# Recognition of a Strand Edge on Ribosomal Protein bS16

A tryptophan stands out on one face of bacterial bS16, a protein of the small ribosomal subunit and the target of this study. Near it lie a serine-rich strand, a loop bearing glutamate and proline, and the C-terminal helix.

Target sequence: MAVRLRLTRTGKKKQPQYRIVAADARTPRDGRFLEILGWYQPRQEPSSFSIDLAKAESWIAKGATPSERVAKLLELARAQAAE

Starting 80-residue minibinder: PSAAEQLAAILRLIEQLRRMVKEGADVQAFANVLAEALRRTRYANLSKRQKRELRRELRKLRRQAQKKKGVVLVFQWADQ

This is the structural model for those sequences.
Amino acid sequence: MAVRLRLTRTGKKKQPQYRIVAADARTPRDGRFLEILGWYQPRQEPSSFSIDLAKAESWIAKGATPSERVAKLLELARAQAAE
Amino acid sequence: PSAAEQLAAILRLIEQLRRMVKEGADVQAFANVLAEALRRTRYANLSKRQKRELRRELRKLRRQAQKKKGVVLVFQWADQ
Repeated sequence: MAVRLRLTRTGKKKQPQYRIVAADARTPRDGRFLEILGWYQPRQEPSSFSIDLAKAESWIAKGATPSERVAKLLELARAQAAE
Repeated sequence: PSAAEQLAAILRLIEQLRRMVKEGADVQAFANVLAEALRRTRYANLSKRQKRELRRELRKLRRQAQKKKGVVLVFQWADQ
């Protein structure tokens, strides 16, 4: 089973909000997921997200691949955790 | 509501969230409530001093959430 860390949309058309999830790569992007990792709110000031970094890193250690967008969020979260 | 009223409302919410996090509440459960409150505040309408106050209080919430291992809360401002 190939696992992806990806965003699923939960918000309105003009106010996109996302869940950060671990999901089977074969399932539709906005379908079933294995675990919720966090939330992302890109279209507001400040933009914001939260992520359970320990869970995300555990999935990655088991071979999960983050999408480009989730990889960016992980980079930011790792940097803030090191402060 | 005025900028001052918007700020007062979100500062009260942030204080409530900080107390709940101190008591062990899951930060992920707050994401939607906090995001909605931030949207309603209209950050661009705040004065320079009001912006600093909001950023300070969000930083306190972020630091407190980070004390719980594994969960990270990040805010990004266009003007920082």

Binder residues V72, V74 and Q76 paired backbone to backbone with target I51, F49 and S47. The binder's second helix lay against the target's tryptophan, W39, and its third helix reached target Q80. Each candidate was made from the current lead and compared with it. All structures and outcomes here were computed, and none was measured in an experiment.

## R62→H/V71→K

Binder R62, in the third helix, rested against target Q80, and loop residue V71 against target D52. With both swaps applied, predicted binding was greatly reduced. H62 added a hydrogen bond to Q80 and K71 stayed on D52, but no salt bridge formed. The second helix lost contacts with target L37, Q41 and E45, which may explain the cost.

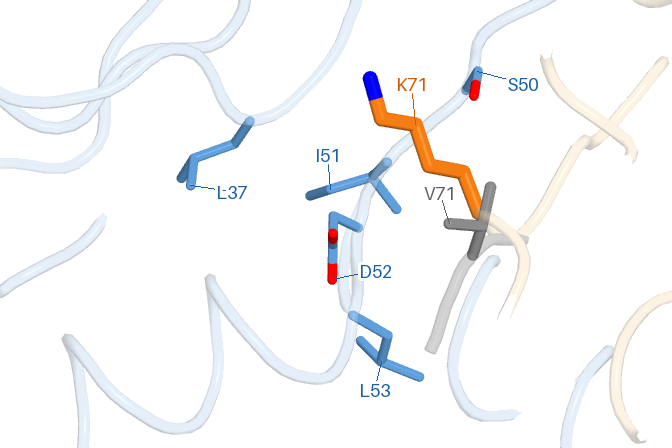
V71→K near target I51 and D52, with the old side chain gray, the new one orange and target residues blue. The close-ups each come from a single predicted structure, whose polar contacts are dashed; the text follows the consensus of the predictions, so the two can differ.

## V72→A

The side chain of binder strand residue V72 touched target L53, A77 and Q80. The modelled interaction with the alanine variant was essentially unaffected. A72 let go of Q80 but kept the other contacts and added a backbone hydrogen bond to target S50. Backbone pairing may have mattered more here than bulk.

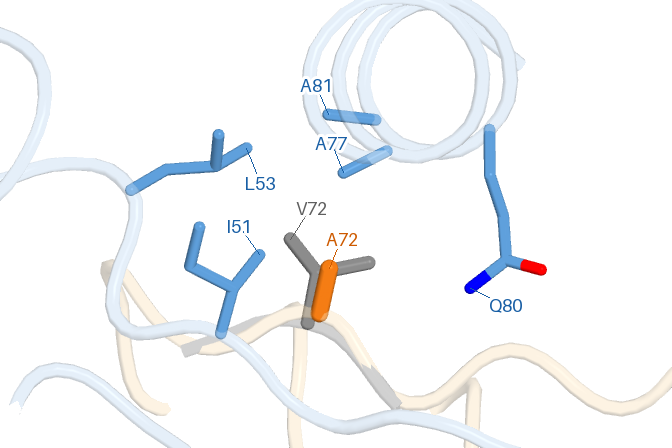
V72→A beside target L53, A77 and Q80.

## V72→R

The same valine, facing target L53, A77 and Q80, next became arginine. After this swap, the binder was predicted to hold on about as tightly as the current lead. R72 remained paired with target I51 and touched L53, A77 and A81, its hydrocarbon stem plausibly standing in for valine.

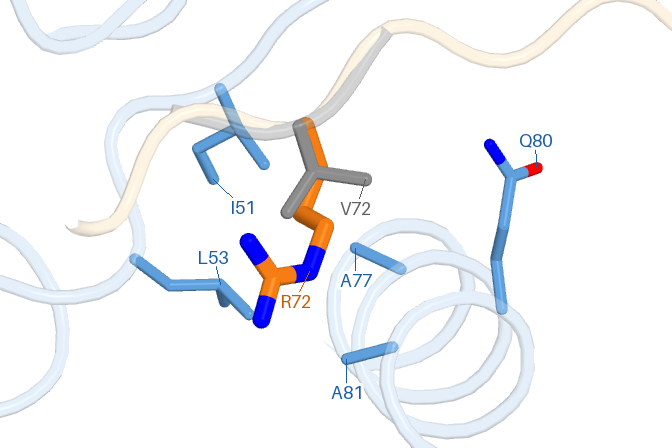
V72→R beside target L53, A77 and A81.

## Q76→H

Binder Q76, at the strand's end, met target S47 through its backbone. The histidine variant was expected to leave the binder about as able to bind. H76 preserved that hydrogen bond, which needs no particular side chain, and made no new contact. The starting design remained the current lead.

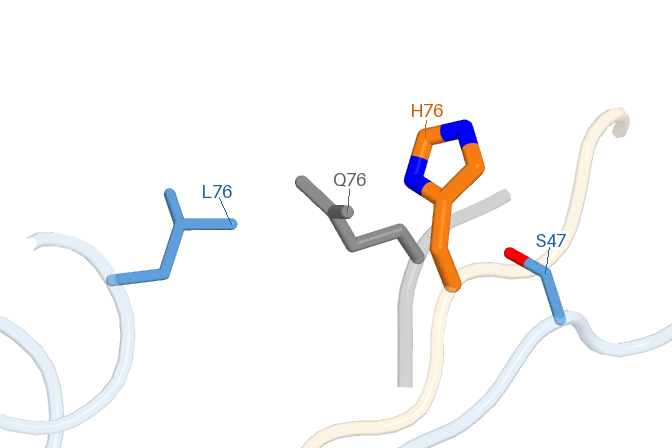
Q76→H near target S47 and L76.

## W77→F/A78→S

In the binder's tail, W77 lay on target P46, and the backbone of A78 bonded to target E45. Relative to the current lead, the two swaps raised the predicted affinity, and both were carried forward. F77 still covered the proline, while S78 added a side-chain hydrogen bond to E45. A hydroxyl suits a carboxylate, making this a likely source of the gain, although neither swap was tested alone.

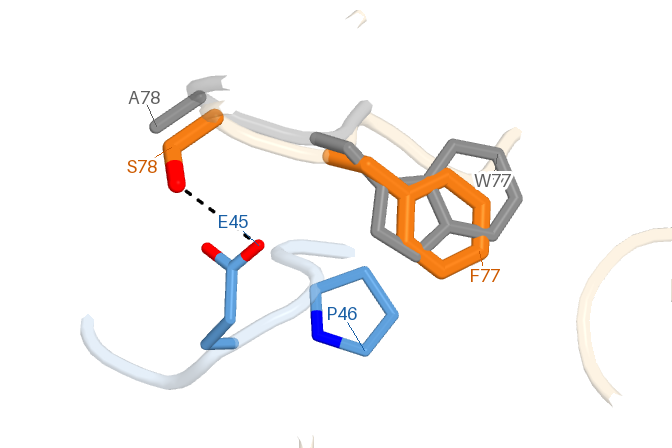
W77→F/A78→S beside target E45 and P46.

## L73→I/Q76→Y/S78→P

Binder strand residue L73 touched target W39 and S50, Q76 paired with target S47, and S78 bonded twice to target E45. With these swaps applied, computed binding fell steeply. I73 kept its contacts and Y76 reached target F49, but P78 merely leaned on E45. Proline has neither a backbone NH nor a hydroxyl to donate, though the decline could not be assigned to one swap.

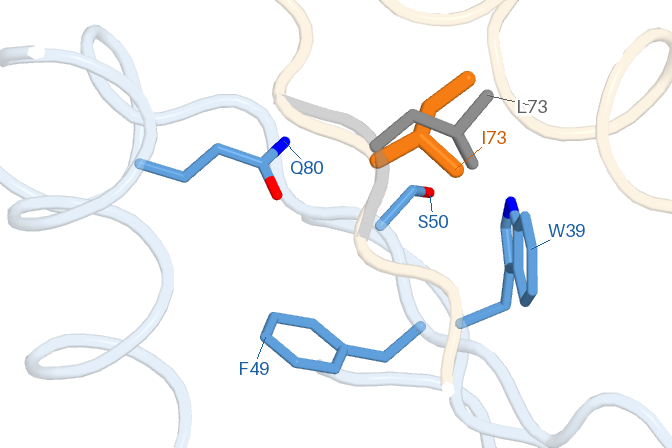
L73→I among target W39, S50 and Q80.

## A31→L/R62→Y/Q76→Y

Binder A31, in the second helix, sat on target W39, while R62 met target Q80 and Q76 paired with target S47. The predicted interaction with this variant suffered badly. L31 and Y76 kept the old contacts, but Y62 left Q80 and only grazed target S50. Binder A35 also lost target Q41, so the added bulk may have disturbed the seating of the helices.

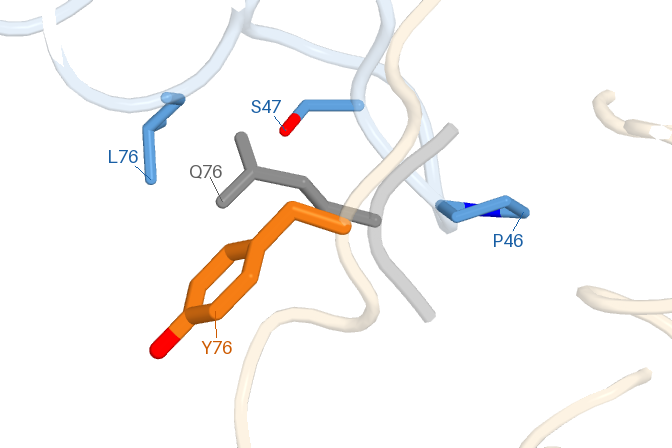
Q76→Y near target P46, S47 and L76.

## F75→I/Q76→F

Binder strand residue F75 covered target P46 and S48, next to the pairing of Q76 with target S47. After both swaps, the modelled binder held on more loosely than the current lead. I75 retained its partners and F76 spread across target S47, F49 and L76, but binder L73 came away from target W39 and S50. New packing at one end of the strand apparently cost packing at the other.

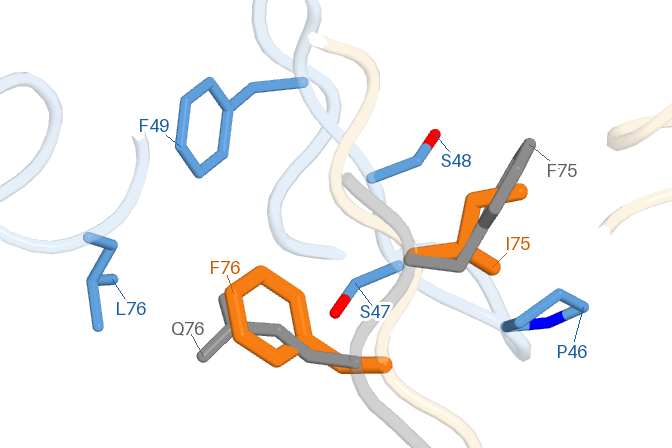
F75→I/Q76→F along target P46, S48, F49 and L76.

## F75→H/Q76→L

The same binder pair, lying along target P46, S47 and S48, became histidine and leucine. This variant was predicted to be far less able to bind. Both positions kept their contacts, while binder Q66 lost a hydrogen bond to the backbone of target A81. That small change did not readily explain so large a decline.

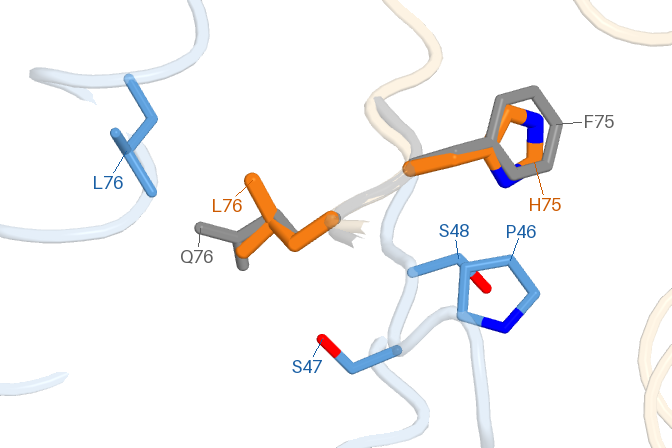
F75→H/Q76→L along target P46, S47 and S48.

## Q28→L/K48→E/Q76→I

Binder Q28, in the second helix, formed hydrogen bonds with target L37, W39 and S50. K48, in the third helix, had no lasting target contact, and Q76 paired with target S47. Together the swaps raised the computed affinity, and this candidate became the current lead.

L28 packed against target L37, G38 and S50, and binder N32 newly engaged target W39 and Q41. E48 stayed out of the interface, while I76 kept the backbone pairing. Nonpolar packing at 28 and isoleucine's preference for strands were both plausible contributors, but neither was isolated.

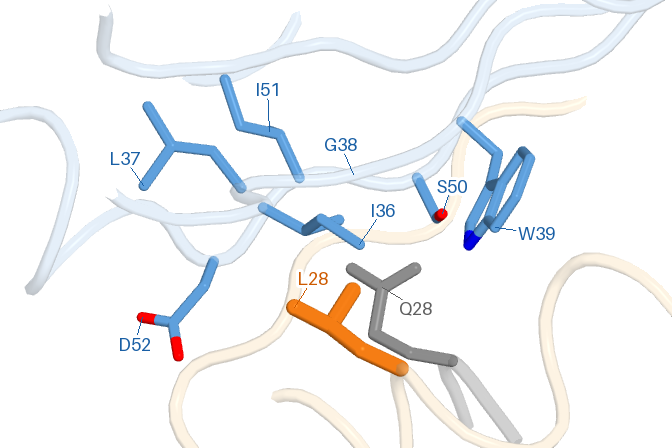
Q28→L beside target L37, G38, W39 and S50.

## R55→K

Binder R55, in the third helix, made no persistent contact with the target. With lysine in its place, predicted binding was reduced. K55 made none either, yet binder N32 lost its hydrogen bond to target Q41. Since charge was conserved, an indirect effect on helix placement was one possibility.

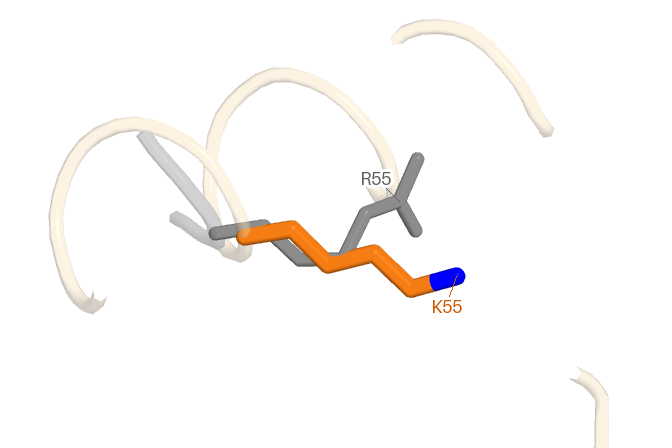
R55→K, with no target residue near enough to be drawn.

## Y43→L/L73→M

Binder Y43, in the second helix, touched target E45, while L73 lay on target S50 and bonded through its backbone to target Q80. The modelled interaction with this variant suffered severely. M73 retained both contacts, but the shorter L43 no longer reached the target. That loss, or methionine's greater flexibility, may have contributed.

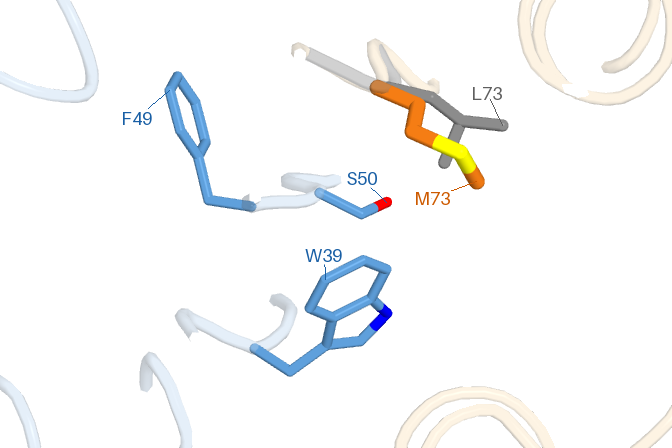
L73→M near target W39, F49 and S50.

## L17→A

Binder L17 lay in the first helix, outside the interface. After the swap to alanine, the binder was predicted to hold on more tightly, and it became the current lead. A17 also had no target partner, but the second helix rearranged its contacts: V27 gained target W39, L28 traded target L37 for Q41, and A35 moved from target Q41 to P46. Removing bulk may have let the helices settle differently.

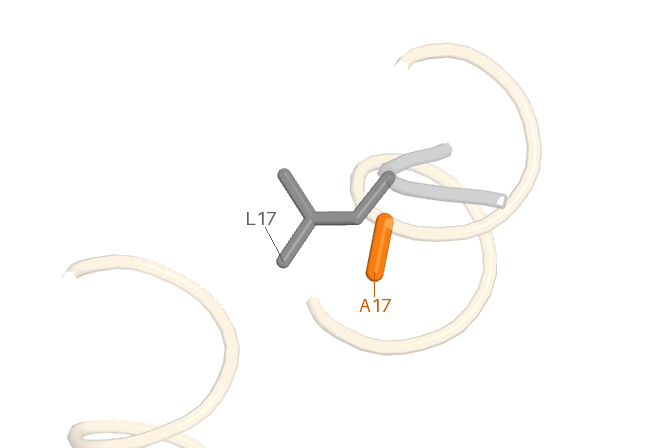
L17→A, with the old binder laid onto the new pose and no target residue near enough to be drawn.

## V72→L

Binder V72 still paired with target I51 and touched L53 and A77. The leucine variant was expected to be much less able to bind. The binder shifted, and L72 lost those partners, only brushing target P46 and S47. Size alone seemed an unlikely cause, given the earlier tolerance of arginine. Leucine's branching may have fitted poorly, or this lead may have been less forgiving.

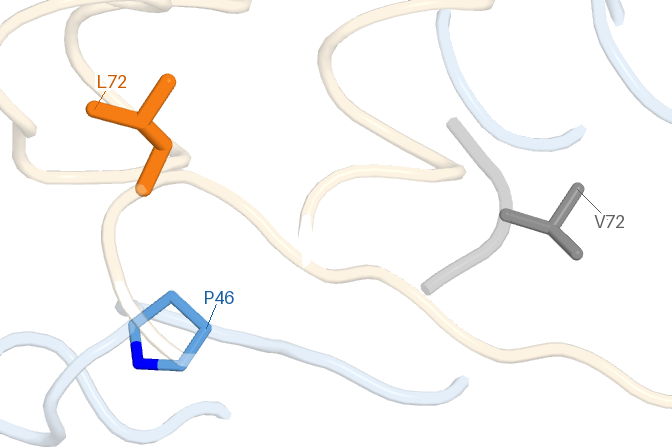
V72→L near target P46, with the old binder laid onto the new pose.

## L28→R/T41→I

Binder L28 rested on target W39 and Q41, whereas T41, further along the helix, had no regular target partner. These swaps neither raised nor lowered the predicted affinity appreciably. R28 kept both contacts and added a hydrogen bond to target Q17, while I41 remained unengaged. The departure of binder V27 from W39 may have offset any gain.

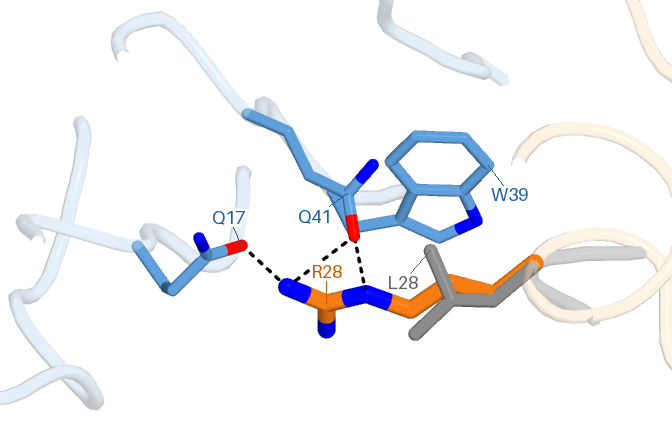
L28→R among target Q17, W39 and Q41.

## L28→V/F75→H

Binder L28 touched target W39 and Q41, and F75 covered target P46 and S48. With both swaps applied, computed binding was maintained. The shorter V28 kept only W39, and H75 kept both partners. Histidine's acceptance here suggested that its earlier poor showing depended on the accompanying Q76→L or on the older lead.

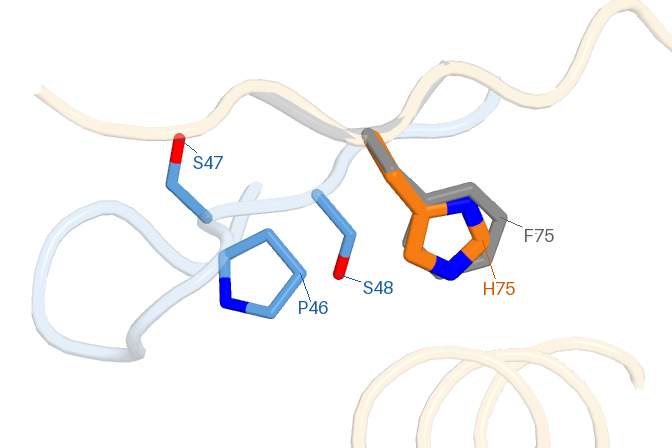
F75→H beside target P46, S47 and S48.

## L28→V/R39→G/R62→E

Binder L28 met target W39 and Q41, R39 in the same helix skimmed target E45 and P46, and R62 rested on target Q80. The predicted interaction with this variant suffered greatly. V28 kept W39, the G39 backbone bonded to target Q44, and E62 stayed on Q80, but binder V27, A35 and Q66 each lost a contact. As V28 had just been tolerated, a helix loosened by glycine or the charge reversal at 62 seemed the likelier cause.

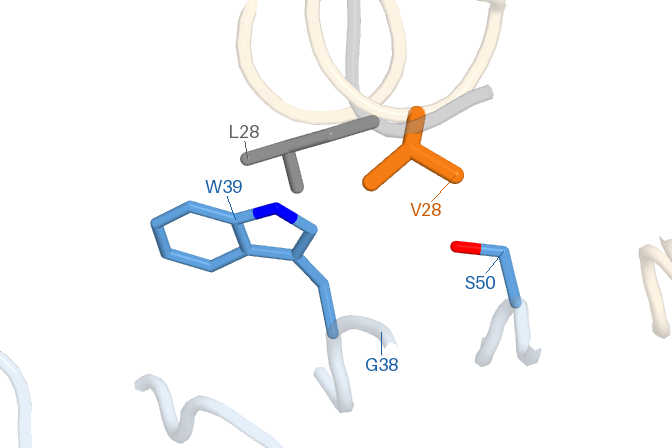
L28→V near target G38, W39 and S50, with the old binder laid onto the new pose.

## L73→I/S78→P

Binder L73 lay against target W39 and S50, and S78 bonded to target E45. After these swaps, the modelled binder held on about as tightly as the current lead. I73 kept only its backbone bond to target Q80, and P78 exchanged hydrogen bonding for simple packing. Binder Y43 now bonded to E45, perhaps supplying compensation that was missing when these swaps accompanied Q76→Y.

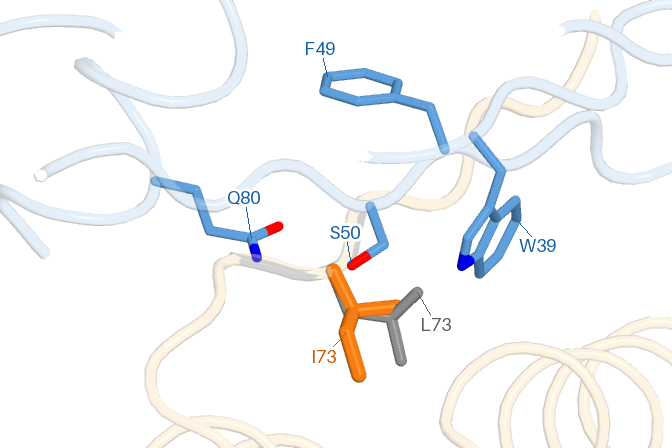
L73→I near target W39, F49, S50 and Q80.

## F75→Q

The ring of binder F75 covered target P46 and S48. The glutamine variant was predicted to be about as able to bind. Q75 touched both residues and added a hydrogen bond to S48, while contacts elsewhere were both gained and lost. An aromatic ring therefore appeared dispensable here.

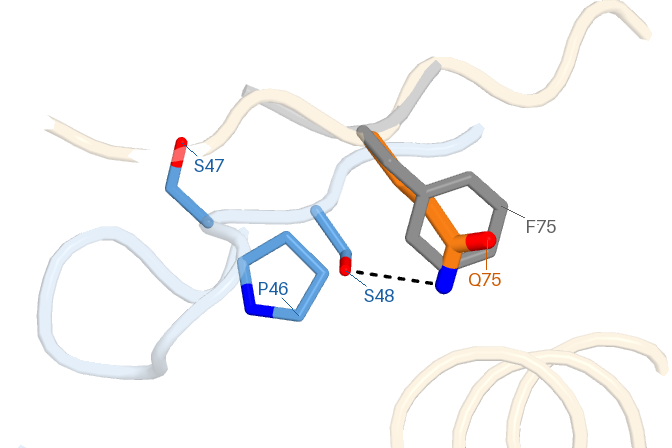
F75→Q beside target P46, S47 and S48.

## What bS16 asks of a binder

The best design overall was the lead established by L17→A. It carried L17→A/Q28→L/K48→E/Q76→I/W77→F/A78→S and was predicted, with a confidently modelled interface, to bind far better than the start.

Final sequence: PSAAEQLAAILRLIEQARRMVKEGADVLAFANVLAEALRRTRYANLSERQKRELRRELRKLRRQAQKKKGVVLVFIFSDQ

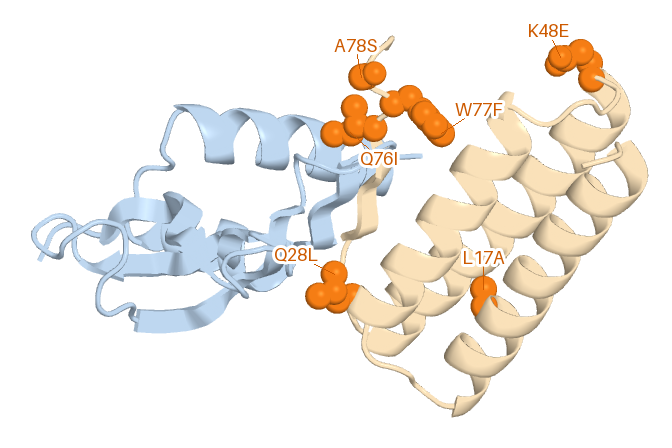
The final complex, with the target pale blue, the binder pale orange and side chains that differ from the start as orange spheres.

The predictions favored a binder strand whose positions 72, 74 and 76 paired with target I51, F49 and S47. Valine, valine and isoleucine served there, with I76 ultimately touching target F49 and L76. Position 72 also accepted alanine or arginine in the starting design, and position 75 later accepted histidine or glutamine. In the tail, the favored pair was phenylalanine at 77 over target P46 and serine at 78 bonding to target E45, although one candidate did without the serine.

Target W39 was covered by the nonpolar binder residues V27, L28, A31 and L73. Polar contacts completed the interface: binder N32 bonded to target Q41, binder R62 and Q66 met target Q80, and binder R63 formed a salt bridge with target E83. Outside the interface, the predictions preferred alanine to leucine at 17 and arginine to lysine at 55.

Leucine at 72 was the clearest single swap to avoid. Every candidate that replaced R62, or put tyrosine, phenylalanine or leucine at 76, also lost predicted affinity, as did Y43→L/L73→M, although those warnings all came from combined swaps.